Tuning a minibinder against a Thermoleophilum album thioredoxin

The binder covered a patch made mostly of loops on a thiol-disulfide isomerase or thioredoxin from Thermoleophilum album. This surface mixes aromatic side chains and prolines with a few charged residues.

Target sequence: MGDGRFLNRAPSGARIALVVALTVSLSACGAGQRDATRPVPRIQQAPPPLARLYAQPSTLRPADEKSLQRTLQGLRGYPVVVNKWASWCGPCRAEFPLLREAALRLGRRVAFVGLNSEDASGPARSFLREEPVPYPSLRDGDGALARSLGIERVFPATVFFDRRGRRTHVKYGPYRTLAELLSDVERYAL

Starting binder, 66 residues: MMERLIERIREILRRNGIDPDAAVIVPVPGSKTYKVKVRKGDLYQEYEVREVDDDLQIELAAPRRR

Backbone model:
Amino acid sequence: MGDGRFLNRAPSGARIALVVALTVSLSACGAGQRDATRPVPRIQQAPPPLARLYAQPSTLRPADEKSLQRTLQGLRGYPVVVNKWASWCGPCRAEFPLLREAALRLGRRVAFVGLNSEDASGPARSFLREEPVPYPSLRDGDGALARSLGIERVFPATVFFDRRGRRTHVKYGPYRTLAELLSDVERYAL
Amino acid sequence: MMERLIERIREILRRNGIDPDAAVIVPVPGSKTYKVKVRKGDLYQEYEVREVDDDLQIELAAPRRR
Repeated sequence: MGDGRFLNRAPSGARIALVVALTVSLSACGAGQRDATRPVPRIQQAPPPLARLYAQPSTLRPADEKSLQRTLQGLRGYPVVVNKWASWCGPCRAEFPLLREAALRLGRRVAFVGLNSEDASGPARSFLREEPVPYPSLRDGDGALARSLGIERVFPATVFFDRRGRRTHVKYGPYRTLAELLSDVERYAL
Repeated sequence: MMERLIERIREILRRNGIDPDAAVIVPVPGSKTYKVKVRKGDLYQEYEVREVDDDLQIELAAPRRR
């Protein structure tokens, strides 16, 4: 493996390309790779409407007001949690692990959906690779969907819908603990 | 966070000549401080609003852009 002595030296006029031997060390292990992206967690054994929702987790899904309403309509029979976030929003980023864990615990009974609002797609996708979640996010670049849901004023904001599609609660600002988030899901969604 | 607090923040923005409909509020966890980002074209101007007793105080933060 470290044996670079294939050649006897040619005595005359030979130019030994010394360049090659120095790089065989394990430098390739770090080339072009800072950190592996985290595996995308998945919610398993969800009922068909929720399984369809989670088919492409941790993605930005194109959306407008009509497709938002179709998404919510298709989730009738299940409570829904919609979490508004942006990649530039520190408190949004800080609560993401709590939303990931809540979705892994409850996503077979409660639909979790992100709303990526007032954000650029590139940074938003980068954040989803860094902090993957088991549910999709709807794209809301201009904030129109947040306005239609009445959650446009504060980042983050989390809105709750019951099984009949009625809005039951809005949490303005970040969740600080998993217990706080799970308590709100129990109270306002389940 | 309460709806009343949001409306008080929006009112102090209005009194300072800031359109609250161009603004979003980002609460700072564990404090009585709220970052307020105001859209100005492709840039954001950032303000800091602090809750001191039952009053609000607003300060201009350094301009920020990406």

At the start, the binder's first helix lay against target Arg153, Val154 and Tyr172, while its first strand made backbone hydrogen bonds with target Arg153 and Phe155. All structures and outcomes here were computed, and none was measured at the bench. Each round modified the best design so far and was compared with it.

Round 1. K37R/V52T/D54G gave a better predicted binder and was carried forward. Arg37, on the binder's second strand, rested against target Trp88 as the lysine had. Its flat guanidinium group may suit an indole ring better, but the mutations were not tested separately. Binder positions 52 and 54 had no lasting target contact before or after.

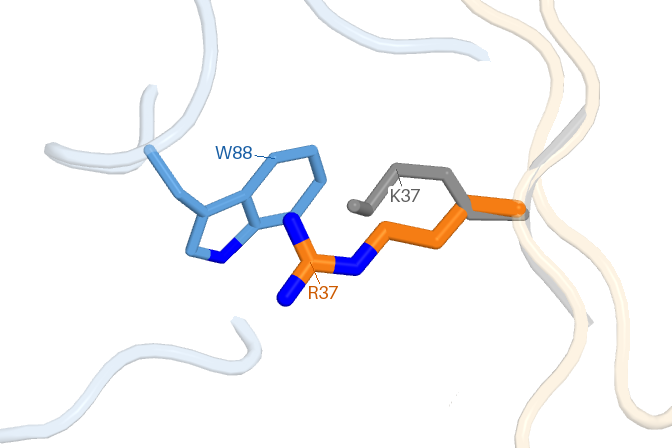
K37R beside target Trp88, with the old side chain gray, the new one orange and target residues blue, as in all the close-ups. Here and below, any dashes link polar atoms that lie close in one sampled model; the text follows the consensus of the predictions, so the two can differ.

Round 2. E3I/I25V/R37I made a much poorer predicted binder. No reliable complex emerged. In the parent, binder Glu3 had formed a salt bridge with target Arg153 and a hydrogen bond with Tyr172, neither possible for an isoleucine side chain. The other mutations shortened the residue pairing with the target backbone and the one reaching Trp88, so any could have contributed.

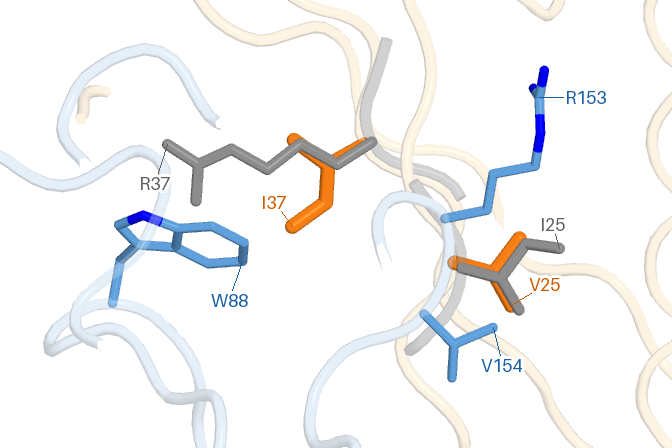
I25V and R37I with target Trp88, Arg153 and Val154.

Round 3. With V26I/V28L/R39K, the design became a better predicted binder, and all three mutations were kept. Binder Val26 had touched target Pro91, and the larger isoleucine reached Trp88 too, plausibly filling that hydrophobic spot more fully. Binder Leu28 brushed Pro91, and Pro29 gained contact with target Arg176. Lys39 gave up the arginine's marginal contact with target Glu118.

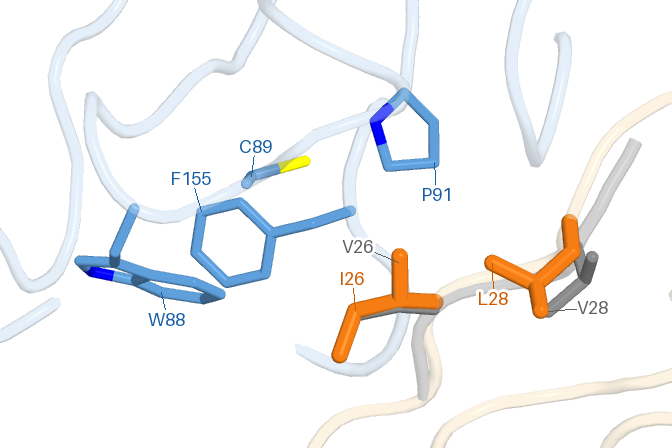
V26I and V28L near target Trp88, Cys89, Pro91 and Phe155.

Round 4. A23G/I26M/R37H produced a poorer predicted binder. Binder Met26 reached further, adding target Cys89 and Phe155, and Val24 picked up Trp88. However, His37 only grazed Trp88, Gly23 lost a faint contact with target Arg153, and binder Pro29 left Pro91. These losses, or the added flexibility of methionine and glycine, may have outweighed the gains.

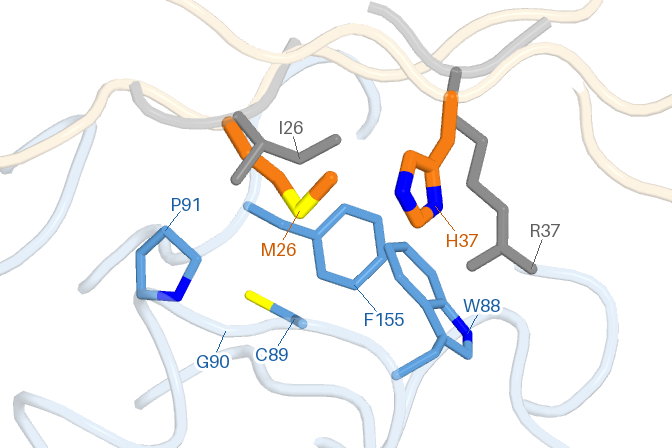
I26M and R37H near target Trp88, Cys89, Pro91 and Phe155.

Round 5. P27W/G30D was a far poorer predicted binder. On the binder's first strand, Trp27 kept the proline's contacts with target Val154 and Gly173 and added Pro174. It also made a backbone hydrogen bond with Phe155, having the amide hydrogen that proline lacks. Binder Asp30, like the glycine, only skimmed target Arg176. Binder Pro29 lost Pro91, perhaps because the bulky ring displaced the loop, but the contacts hardly explain so large a drop.

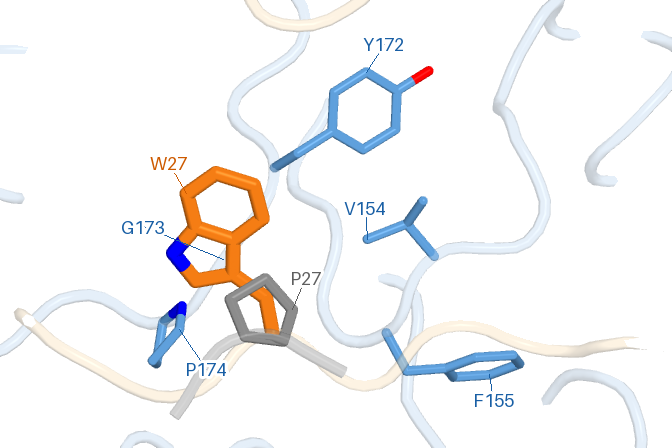
P27W among target Val154, Phe155, Gly173 and Pro174.

Round 6. E3A/R10E/I25F yielded a poorer predicted binder. Binder Glu10 formed a salt bridge with target Arg153, replacing an arginine against an arginine. Phe25 kept the backbone pairing and leaned on Arg153, which also gained a hydrogen bond from the backbone of binder Pro20. But binder Ala3 and Ile6 both lost target Tyr172, suggesting a less well seated helix.

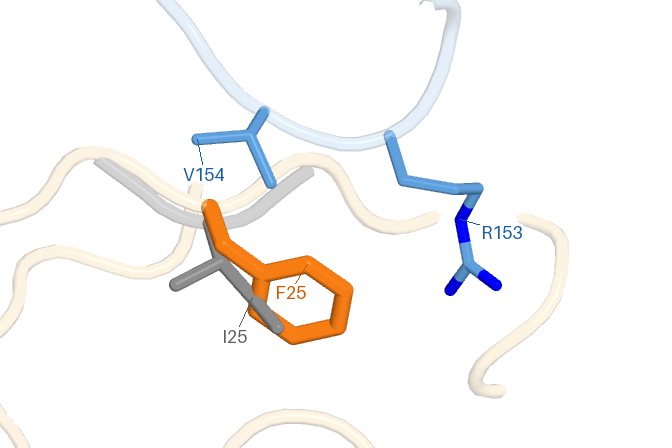
I25F with target Arg153 and Val154, the old binder laid onto the new pose.

Round 7. A much poorer predicted binder came from I26S/P27A/L28S. The complex could not be modelled with confidence. These binder positions had covered target Trp88, Pro91, Val154 and Gly173, and shrinking all three, two to polar serines, probably removed too much hydrophobic surface.

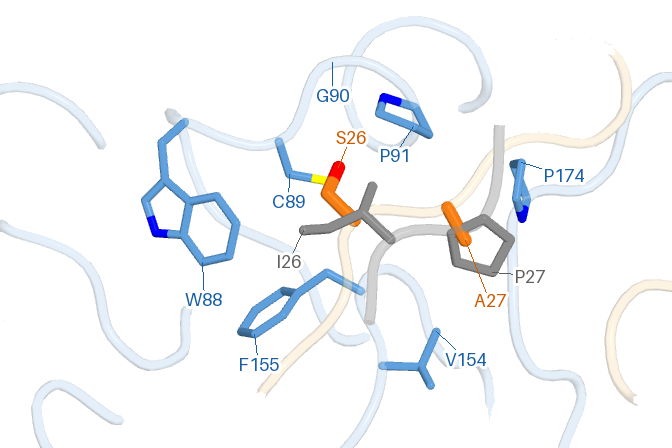
P27A and I26S near target Trp88, Pro91 and Val154.

Round 8. V24A/I25L/R37P also gave a far poorer predicted binder, with no trustworthy placement on the target. Binder Val24 had touched target Phe155, and Ile25 had paired with the target backbone. Both are beta-branched residues that favor strands. Replacing them, while putting proline into the second strand where Arg37 had met Trp88, may have disturbed the binder's sheet.

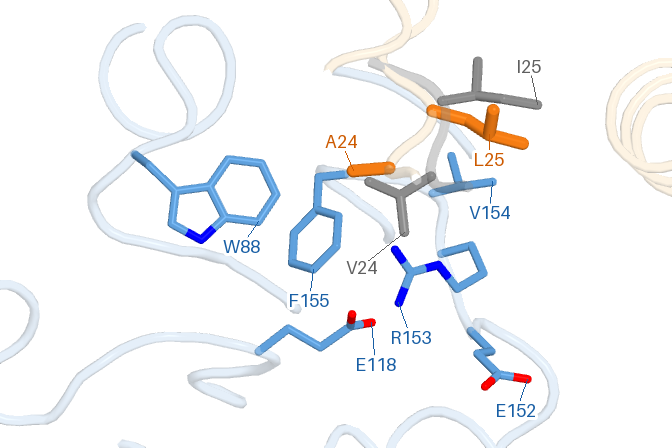
V24A and I25L near target Trp88, Arg153, Val154 and Phe155.

Round 9. After R10D/A23F/R37Y, the design was a much poorer predicted binder. Aspartate might have complemented target Arg153, and tyrosine might have stacked with Trp88, but no dependable complex formed to show either. Binder Ala23 had sat just within reach of Arg153, so phenylalanine may have crowded that spot.

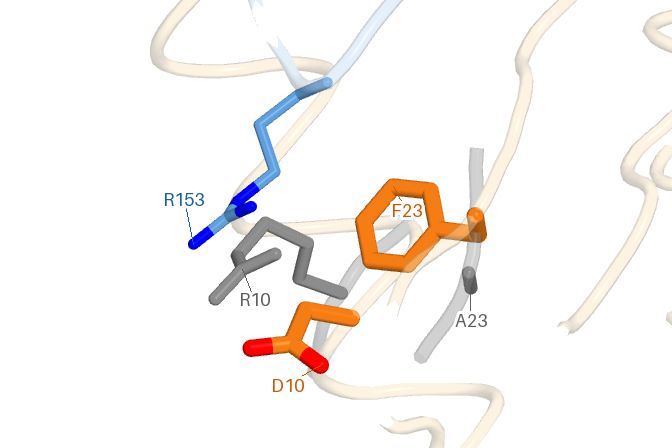
A23F and R10D near target Arg153, the variant laid onto the earlier design's pose.

Round 10. E3D/I25Y/P27I resulted in a far poorer predicted binder. Binder Tyr25 kept its backbone pairing and touched target Arg153 and Val154, while Ile27 added Pro174 and a backbone bond to Phe155. Binder Asp21 and Ala23 gained backbone hydrogen bonds to Arg153, and Val24 reached Trp88. The helix lost ground, though, with Asp3 and Ile6 leaving target Tyr172 and Arg10 leaving Arg153. Gains along the strand apparently did not compensate.

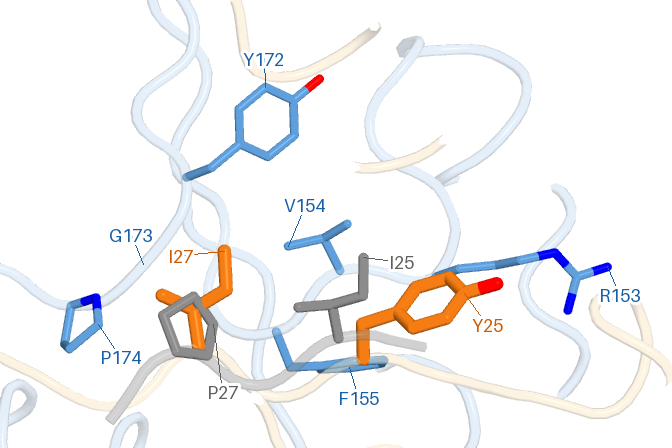
P27I and I25Y with target Arg153, Val154, Phe155 and Pro174.

Round 11. E3I/V24T/R37N made a much poorer predicted binder. Its position on the target was uncertain. Each binder residue replaced had rested against a target aromatic ring: Glu3 on Tyr172, Val24 on Phe155 and Arg37 on Trp88. Threonine has valine's shape but is polar, and asparagine lacks arginine's reach, so several contacts may have suffered together.

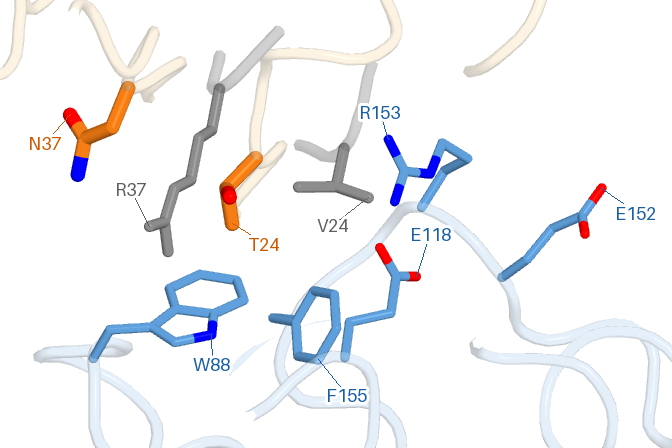
V24T and R37N near target Trp88 and Phe155.

Round 12. M1S/A22N gave a better predicted binder and became the best design so far. Both positions lay in binder loops, without persistent target contact before or after, so contacts do not explain the gain. Serine and asparagine may simply suit the helix start and the turn.

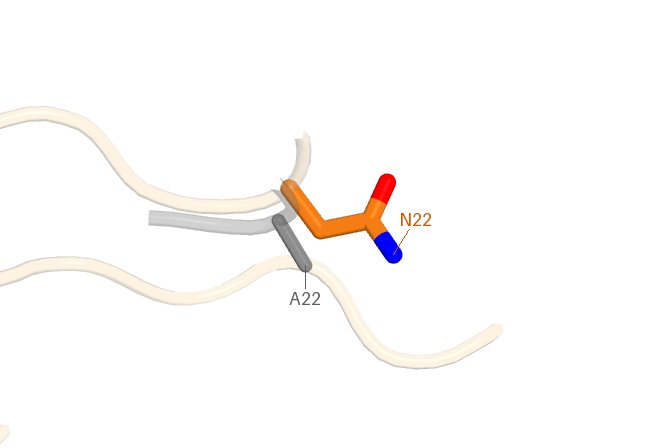
A22N, with no target residue close enough to be drawn.

Round 13. E3S/V24I/I26L was a far poorer predicted binder, and no convincing complex was obtained. Binder Val24 had been touching target Trp88 and Phe155, and Ile26 had been touching Trp88 and Pro91. Both replacements were conservative, so the fit there may be tight, although shortening binder Glu3 beside target Tyr172 could also be responsible.

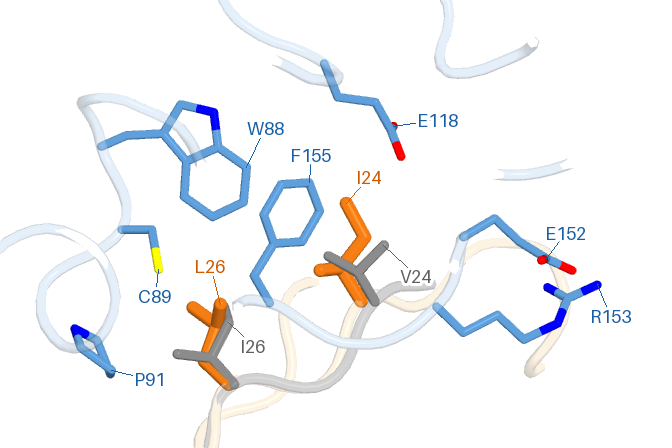
V24I and I26L near target Trp88, Pro91 and Phe155.

Round 14. M2L/I25Y/L28A led to a much poorer predicted binder. Binder Leu2 still touched target Tyr172, and Ala28 still grazed Pro91. Tyr25 retained the backbone bonds and added contact with Arg153, but binder Ile6 lost target Val154. As in rounds 6 and 10, an aromatic at position 25 coincided with Ile6 losing a contact, hinting that the ring disturbs the helix.

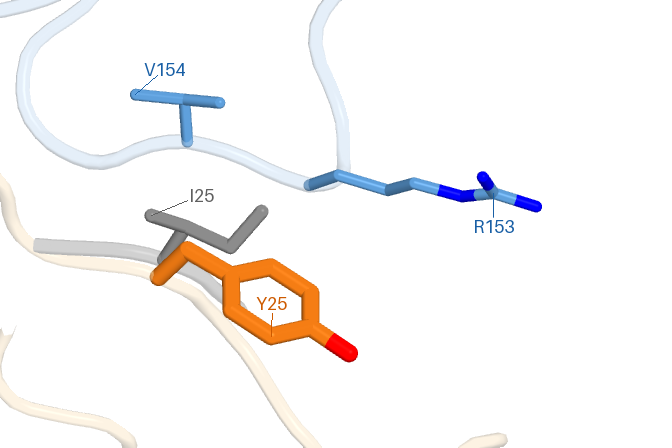
I25Y beside target Arg153 and Val154.

Round 15. L5K/P27V/S31G was about an equally good predicted binder and was not adopted. Binder Val27 traded target Val154 for Pro174, kept Gly173 and gained a backbone bond to Phe155, while Leu28 settled more firmly against Pro91. Binder positions 5 and 31 stayed off the interface. Proline was therefore not essential at position 27.

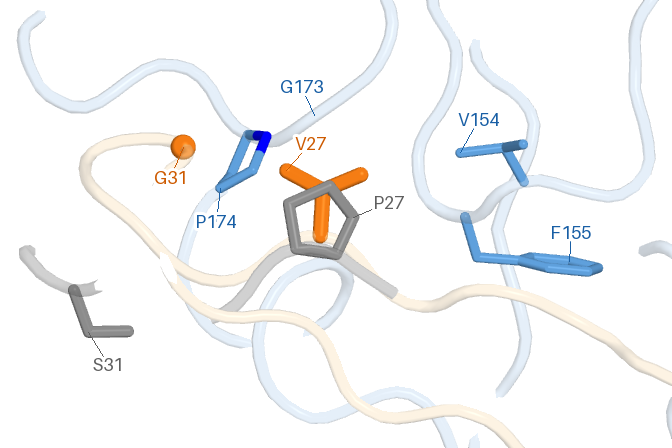
P27V and S31G with target Val154, Phe155, Gly173 and Pro174.

The best design overall came from round 12. It combined M1S/A22N/V26I/V28L/K37R/R39K/V52T/D54G and was a far better predicted binder than the start, with a confidently modelled interface.

Final binder: SMERLIERIREILRRNGIDPDNAVIIPLPGSKTYKVRVKKGDLYQEYEVRETDGDLQIELAAPRRR

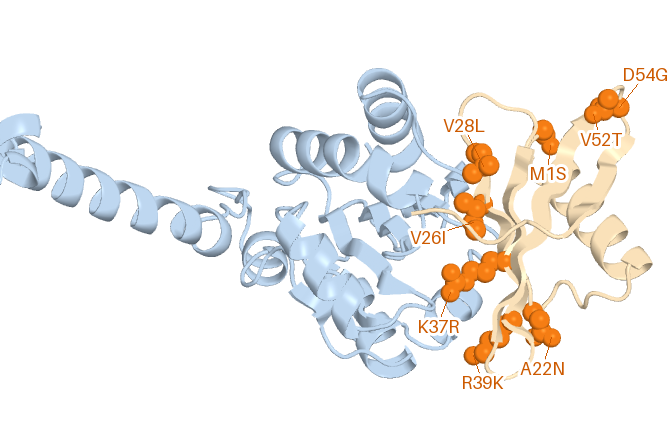
The final complex, with the target pale blue, the binder pale orange and side chains that differ from the start as orange spheres.

For this target, the predictions favor a binder strand paired with the backbone of target Arg153 and Phe155, carrying compact hydrophobic side chains. That means Val24 against target Trp88 and Phe155, Ile25 at the pairing position, and Ile26 against Trp88 and Pro91. Binder position 27 suits proline or valine near target Gly173, with Pro29 covering Pro91 and Pro174. From the second strand, the long side chain of Arg37 is favored against Trp88.

The predictions also favor a helix held close to the target, with Met2, Glu3 and Ile6 against Tyr172, and Glu7 in a salt bridge with Arg153. They argue against aromatics at binder positions 25 and 27, small or polar residues at 24 and 26, and replacing Glu3 or Arg37, though all these changes came with other mutations. Extra contacts or complementary charges did not yield a better predicted binder when the helix or Pro29 lost its existing contacts.